Interviewer: This site pairs a glycine-rich tail, which offers mostly backbone and a few rings, with charges of both signs nearby. How does an antibody grip such a mixed surface? The target is a dinitrogenase iron-molybdenum cofactor biosynthesis domain-containing protein from Halanaerobium.

Target: MKLIIPAVGASNFETEIHENFGRANYFAVINCENNQIKFVNNTAANKSSGAGVGAAQLCADQNADAVAAYHFGPKAYEALKAAGIELLDLKEQKLIKEAFNDYQAGNLTEAEAGPGGHF

Starting Fv: VH: QVQLVQSGAEVKKPGSSVKVSCKASGGSISDVYFSWVRQAPGQGLEYLGEVDLESGTANYNKKFKGRVTITADKSTSTAYMELSSLRSEDTAVYYCARSGEYEESTQGLLQYWGQGTMVTVSS VL: DVVMTQSPLSLPVTLGQPASISCRSSQSLVRGPSYALLNWFQQRPGQSPRRLIYKMSNRDSGVPDRFSGSGSGTDFTLKISRVEAEDVGVYYCMQDLKLPLTFGQGTKLEIK

Predicted complex (target, then binder):
């Protein structure tokens, strides 16, 4: 089980969650069986267009089983769903550790597609 | 500076359709959403739906299900809203609005607004 | 749909005095520790709406600093520190967390 969370940096579980999925600086990639975390650069973040779809492809390339974020634009939502990835809604969590703990506890709900135009 | 210019006022009979255009000048064509919002005389603002300029994918307020069609032409940076089966309560000013630019300091929806198009439905 | 409720609906104010407009949402609009997907618009008589505030507290370019937004959870406030004559108009809150986008009923600000 791999969980991906958009991140502002590439340090550890105390790293803050990025407010934007498609334009996040990094993705935290968490192996939920051994609690190991790694970070990958979001190479889609600086694209003039298609950042959300590009970020979704990057998550699929990492073999993500789930992605948790504050919101998903319509294009990212459809791309992640087409890849068979579970989409999870974050609300007031600040740190990757908090999101991961809520995920492990089964406390996250399924996300819905949000309005477009949020970066 | 992004500017939105809408087509002119329309007078329509009940049961007919109206199509309003909204042309953007300036700004990007990528990751841009056009939204349609209406305002009946003396009333508040009501969202109709949105369209992604590049892909043409639209989302609609279910209140208008089956009556509203929102489209885009990326080659001209123009969005369109068509409302069918018009009734007198559809009399309103119809606004288009556009999302902000990724490379600008401001973001989000409904940053730029057109001048509005009055649609009057009367027999 | 997320219901947005404004108060007051009519707000007479003396020039130079502060004004405060409240907006309540039927669901929390907060995301993360620092923002909410709540916007404020101004519509002057005879004009199109103009966005003043996005993400609860961020002023758009060209908006005077006498306008400020705040709030938490489901309760949000637009404040004008000193009302000027050009502030006459109707003010709307709007949420952009969920589709469809929804607006409050509007607050008509008038000079006494």
């Amino acid at each position: 089980m791999k969980l991906i969370i958009p991140a502002v940096g590439a340090s550890n579980f105390e790293t803050e969650i990025h407010e934007n999925f498609g334009r996040a600086n990094y993705f935290a990639v968490i192996n939920c069986e051994n609690n190991q975390i790694k970070f990958v650069n979001n190479t889609a973040a600086n694209k003039s267009s298609g950042a959300g779809v590009g970020a979704a492809q990057l998550c699929a390339d990492q073999n993500a089983d789930a992605v948790a974020a504050y919101h998903f634009g319509p294009k990212a939502y459809e791309a992640l769903k087409a890849a068979g990835i579970e989409l999870l809604d974050l609300k007031e969590q600040k740190l990757i550790k908090e999101a991961f703990n809520d995920y492990q506890a089964g406390n996250l709900t399924e996300a819905e597609a949000g309005p477009g135009g949020h970066f | 500076q992004v500017q939105l210019v809408q087509s002119g006022a329309e007078v329509k009979k009940p049961g007919s359709s109206v199509k309003v255009s909204c042309k953007a000048s300036g700004g990007s064509i990528s990751d841009v959403y056009f939204s349609w919002v209406r305002q009946a005389p003396g009333q508040g603002l009501e969202y109709l739906g949105e369209v992604d300029l590049e892909s043409g994918t639209a989302n609609y307020n279910k209140k208008f299900k089956g009556r509203v069609t929102i489209t885009a032409d990326k080659s001209t940076s123009t969005a369109y809203m068509e409302l069918s089966s018009l009734r007198s309560e559809d009399t309103a000013v119809y606004y288009c609005a556009r999302s902000g630019e990724y490379e600008e300091s401001t973001q989000g929806l409904l940053q730029y607004w057109g001048q509005g198009t009055m649609v009057t439905v009367s027999s | 749909d997320v219901v947005m409720t404004q108060s007051p609906l009519s707000l007479p104010v003396t020039l130079g005095q502060p004004a405060s407009i409240s907006c309540r949402s039927s669901q929390s609009l907060v995301r993360g520790p620092s923002y909410a997907l709540l916007n404020w618009f101004q519509q002057r008589p005879g004009q199109s709406p103009r966005r003043l505030i996005y993400k609860m507290s961020n002023r758009d370019s060209g908006v005077p600093d006498r306008f400020s937004g705040s709030g938490s959870g489901t309760d949000f406030t637009l404040k004008i520190s000193r009302v000027e004559a050009e502030d006459v108009g109707v003010y709307y809150c709007m949420q952009d967390l969920k589709l469809p986008l929804t607006f409050g009923q509007g607050t008509k600000l008038e000079i006494k």

Designer: All structures and binding effects here are predictions, not measurements. H: and L: mark the binder's heavy and light chains, target residues have no prefix, and numbering is sequential along each chain.

Interviewer: What does H:Y33F+H:S55R do?

Designer: H:Y33 lies against G116 and G117, while H:S55 has no lasting contact. Predicted affinity is about unchanged, so the start remains the working design. The phenylalanine keeps both glycine contacts and the arginine pairs with E78, but the pose shifts, breaking salt bridges from H:D31 to R23 and H:D52 to K75. Gains and losses may cancel.

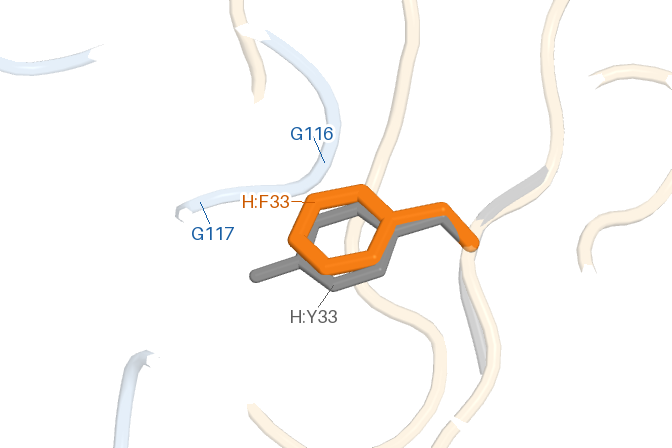
H:Y33F beside G116 and G117, with the old side chain gray, the new one orange and target residues blue. Dashes in these pictures mark polar contacts in a single prediction; the text goes by what most predictions agree on, which may be fewer bonds.

Interviewer: And H:T106D+L:Y35L?

Designer: H:T106 has no regular partner, and L:Y35 rests on E19. This mutant is predicted to bind more tightly and becomes the working design. The aspartate finds no partner either, the leucine only grazes E19, and H:L109 leaves P115, so the contacts don't explain the gain.

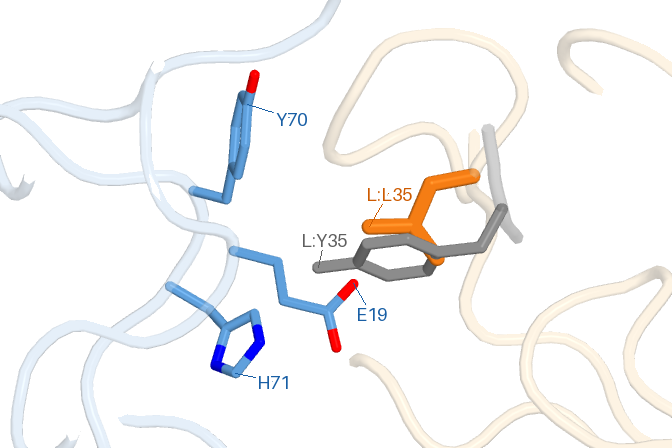
L:Y35L with E19, Y70 and H71.

Interviewer: What about H:L109E+L:P33D?

Designer: H:L109 now covers G116 and G117, and L:P33 leans on K94. The pair is predicted to destabilize the complex severely and is dropped. No reliable pose emerges. Burying a charge or freeing a proline-constrained loop could be costly, but neither substitution can be singled out.

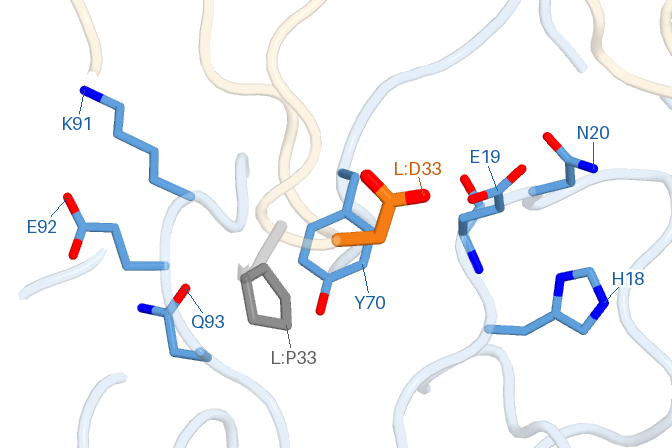
L:P33D overlaid on the earlier pose, near E19, Y70, K91 and Q93.

Interviewer: How does L:R31A+L:L99V fare?

Designer: L:R31 forms a salt bridge with D89, hydrogen-bonds to the Y70 backbone and lies along Y70 and K91. L:L99 touches P115. The mutant scores below the working design and is set aside. Valine still reaches P115, but alanine merely brushes Y70 and K91, and the pose shifts. Losing the arginine's network is the likelier cause, though it isn't isolated.

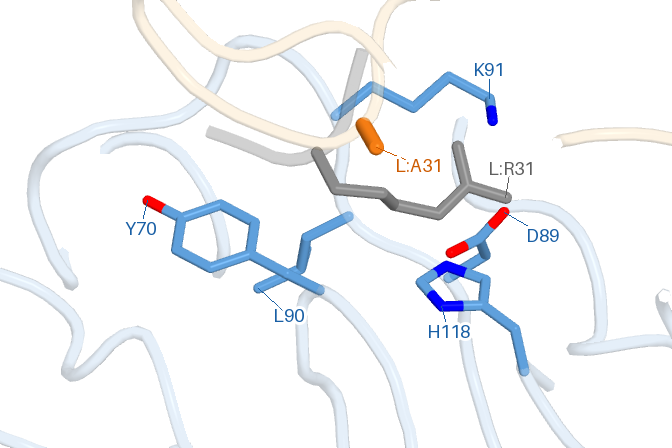
L:R31A with Y70, D89, L90 and K91.

Interviewer: What happens with H:Q107G?

Designer: H:Q107 makes no sustained contact. The substitution is expected to enhance affinity and is kept. Glycine skims G117 and F119, while its neighbor H:G108 gains a backbone-to-backbone hydrogen bond with G117. A smaller, more flexible residue may let the loop settle against the tail, even though H:D106 approaches the like-charged E19.

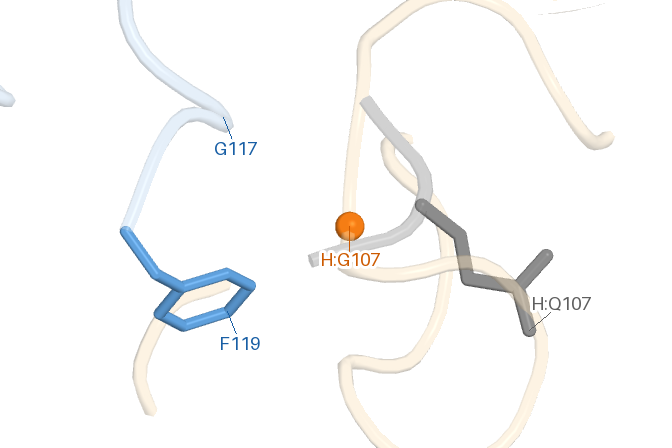
H:Q107G beside G117 and F119.

Interviewer: And H:S99N+L:L37F?

Designer: H:S99 lacks a steady partner, and L:L37 sits against H118. The pair is computed to be favorable and joins the working design. Asparagine hydrogen-bonds to the G117 backbone, and phenylalanine contacts both H71 and H118. H:L109 gains P115 and H118, although the H:G108 bond and a salt bridge from H:E54 to K75 disappear. An amide suits exposed backbone and a flat ring suits histidines, so either could contribute.

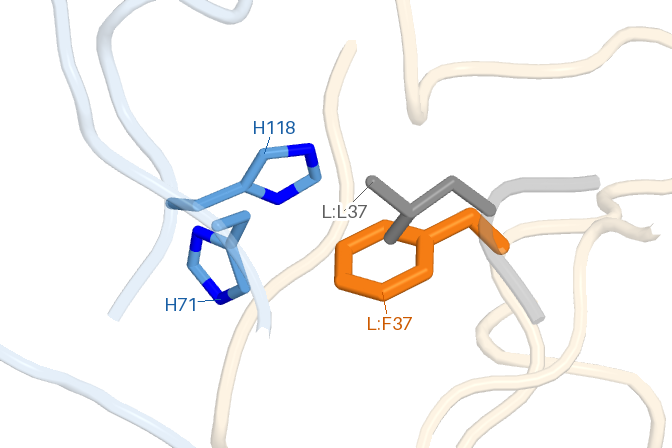
L:L37F with H71 and H118.

Interviewer: What comes of H:S30D+H:L109T?

Designer: H:S30 touches S48 and S49, bonding to the S48 backbone, and H:L109 contacts P115, G117 and H118. The mutant scores about level and isn't adopted. Aspartate keeps only S49, and threonine scarcely reaches the tail. H:G108 replaces H:N99 in bonding to G117, so rearrangement may offset the lost packing.

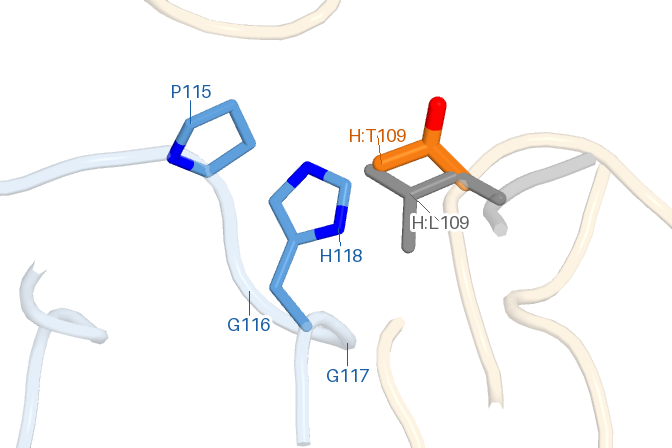
H:L109T with P115, G116, G117 and H118.

Interviewer: How about L:L35Y+L:D96A?

Designer: L:L35 now rests on E19, while L:D96 lies against H118 and bonds to it through its own backbone. The pair is expected to reduce affinity and is discarded. The restored tyrosine hydrogen-bonds to E19. Alanine keeps the backbone bond but loses the packing, and H:N99 loses its G117 bond. Poorer cover of H118 may matter, but so may reversing part of an earlier favorable pair.

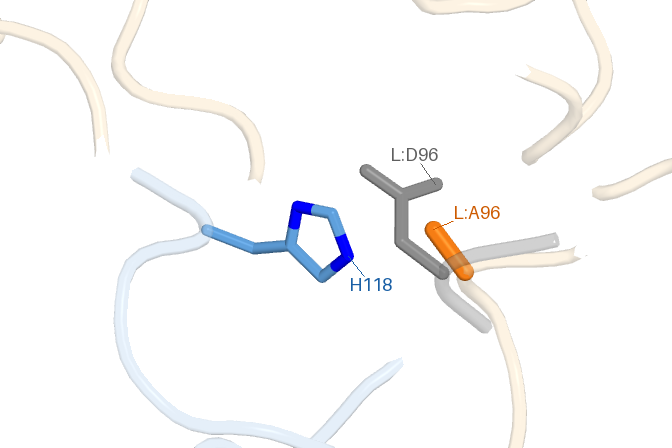
L:D96A beside H118.

Interviewer: What does H:G100A+L:S28G change?

Designer: H:G100 just grazes F119, and L:S28 has no consistent contact. Predicted binding holds steady, and the working design stays. Neither new residue adds a contact. Elsewhere H:D106 bonds to H118 and L:K55 pairs with E19, yet these additions bring no evident benefit.

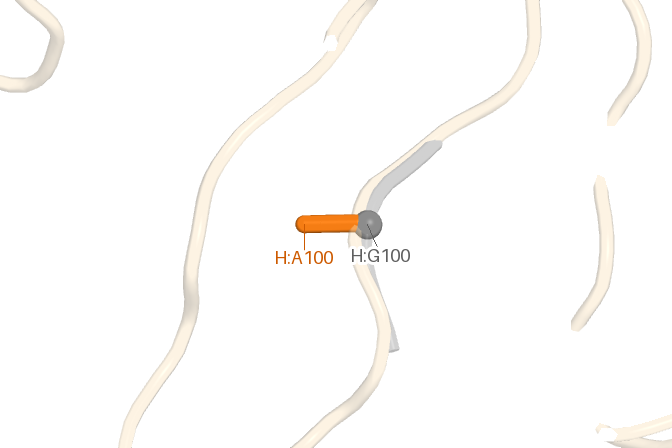
H:G100A, with no target residue close enough to draw.

Interviewer: And L:F37E?

Designer: L:F37 lies against H71 and H118. This mutant is predicted to bind far more weakly, so phenylalanine stays. Glutamate holds neither histidine, and H:N99 comes away from G117. Histidines are often uncharged, so an acid need not pair with them. Since leucine and phenylalanine both make contact here, the position probably needs nonpolar bulk.

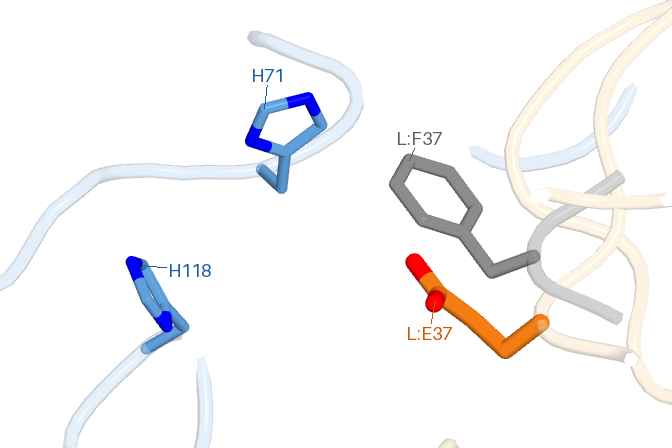
L:F37E with H71 and H118.

Interviewer: Where does H:D31S+L:D96P land?

Designer: H:D31 forms salt bridges with R23 and K75 and touches F119, while L:D96 holds H118. The combination is computed to be unfavorable and isn't kept. Serine turns to S48 and S49, giving up both bridges. Proline meets F119 but loses the H118 bond and packing. Either loss could account for the result.

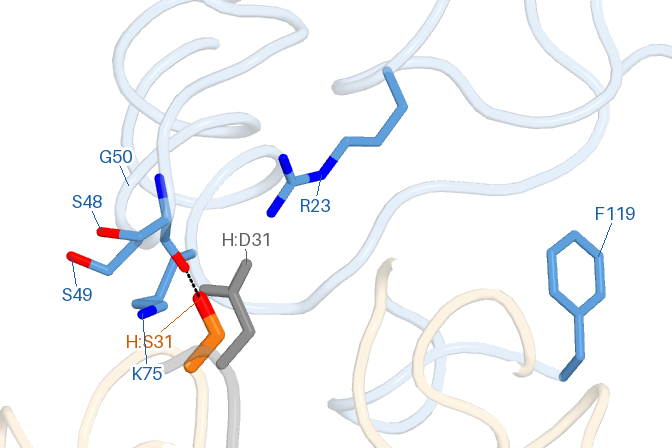
H:D31S among R23, S48, S49, K75 and F119.

Interviewer: What about H:D31E alone?

Designer: It replaces that same aspartate bridging R23 and K75. Expected affinity is much the same, and aspartate stays. Glutamate loses R23 but keeps K75 and F119, touches S49 and bonds to the G50 backbone. Either acid seems able to serve this basic patch.

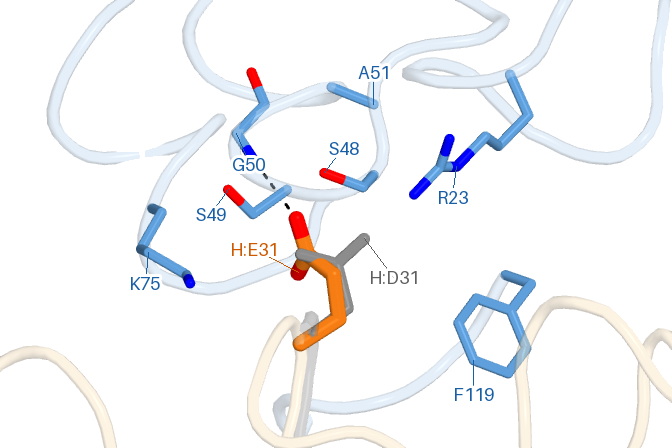
H:D31E among R23, S49, G50, K75 and F119.

Interviewer: How does H:L109Q+L:L99Y compare?

Designer: H:L109 meets P115, G117 and H118, and L:L99 covers G114 and P115. The pair is computed to be roughly neutral, so both leucines remain. Glutamine trades packing for a hydrogen bond to the G116 backbone, and tyrosine extends to A113. This stretch of tail apparently accepts polar as well as nonpolar partners.

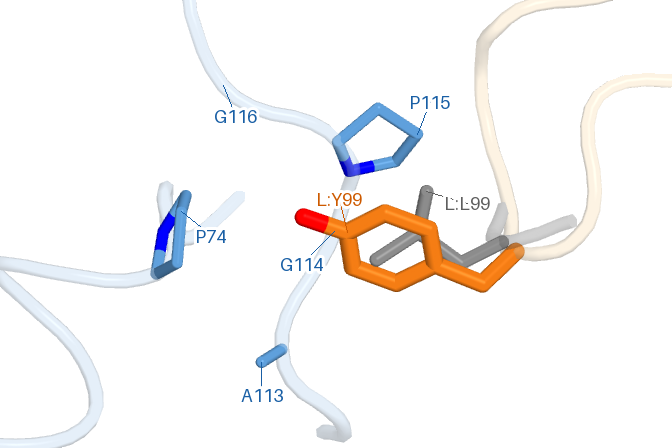
L:L99Y with A113, G114 and P115.

Interviewer: And H:D52G+L:L99N?

Designer: H:D52 forms a salt bridge with K75, and L:L99 again covers G114 and P115. The complex's predicted stability hardly moves, and neither substitution is carried forward. Glycine loses the bridge, while asparagine bonds to the G114 backbone and keeps P115. Either the bridge adds little or new contacts compensate.

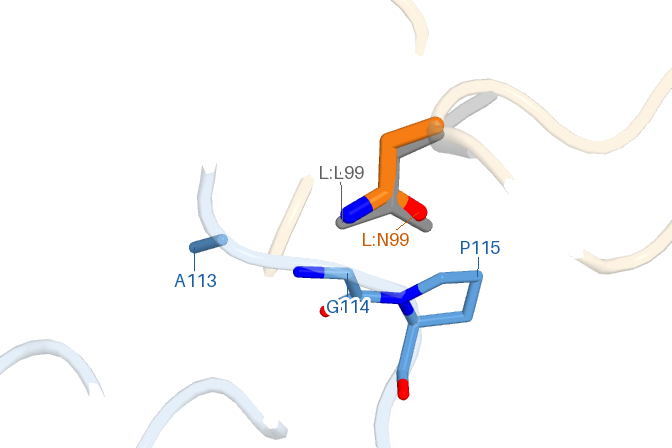
L:L99N with A113, G114 and P115.

Interviewer: Where does that leave the design?

Designer: The overall best carries H:S99N+H:T106D+H:Q107G+L:Y35L+L:L37F. It scores far above the start, and its interface is predicted with confidence.

Sequence: VH: QVQLVQSGAEVKKPGSSVKVSCKASGGSISDVYFSWVRQAPGQGLEYLGEVDLESGTANYNKKFKGRVTITADKSTSTAYMELSSLRSEDTAVYYCARNGEYEESDGGLLQYWGQGTMVTVSS VL: DVVMTQSPLSLPVTLGQPASISCRSSQSLVRGPSLAFLNWFQQRPGQSPRRLIYKMSNRDSGVPDRFSGSGSGTDFTLKISRVEAEDVGVYYCMQDLKLPLTFGQGTKLEIK

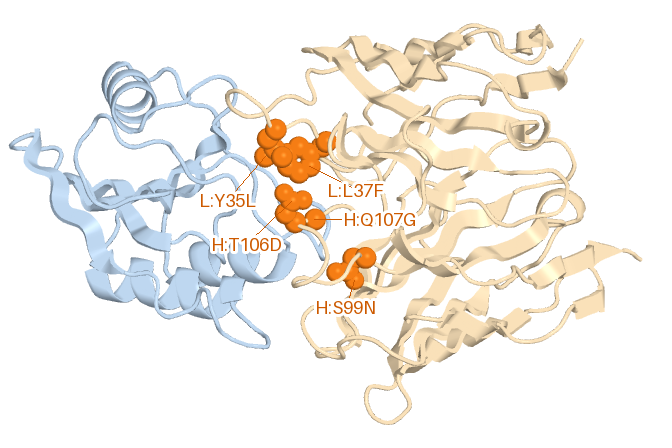
The whole complex, with the target pale blue, the binder pale orange and side chains that differ from the start as orange spheres.

Interviewer: What does this target want from a binder?

Designer: The predictions favor a nonpolar side chain such as L:F37 against H71 and H118, and an acid there is the clearest thing to avoid. They also favor a small, flexible H:G107 beside the tail. Single substitutions support both points, whereas H:N99, whose amide meets the G117 backbone, arrives only in a pair, as do H:D106 and L:L35.

Around the tail, they favor keeping arginine at L:R31 for D89 and the nearby backbone, an acid at H:D31 facing K75, and L:D96 against H118. Mutants that remove these features score lower, though each carries a second substitution. An aromatic ring at H:Y33 covers the tail's glycines. H:L109, L:L99 and H:D52 appear more tolerant, but adding acids at H:L109 and L:P33 together is strongly disfavored. Extra hydrogen bonds or salt bridges alone don't guarantee tighter predicted binding.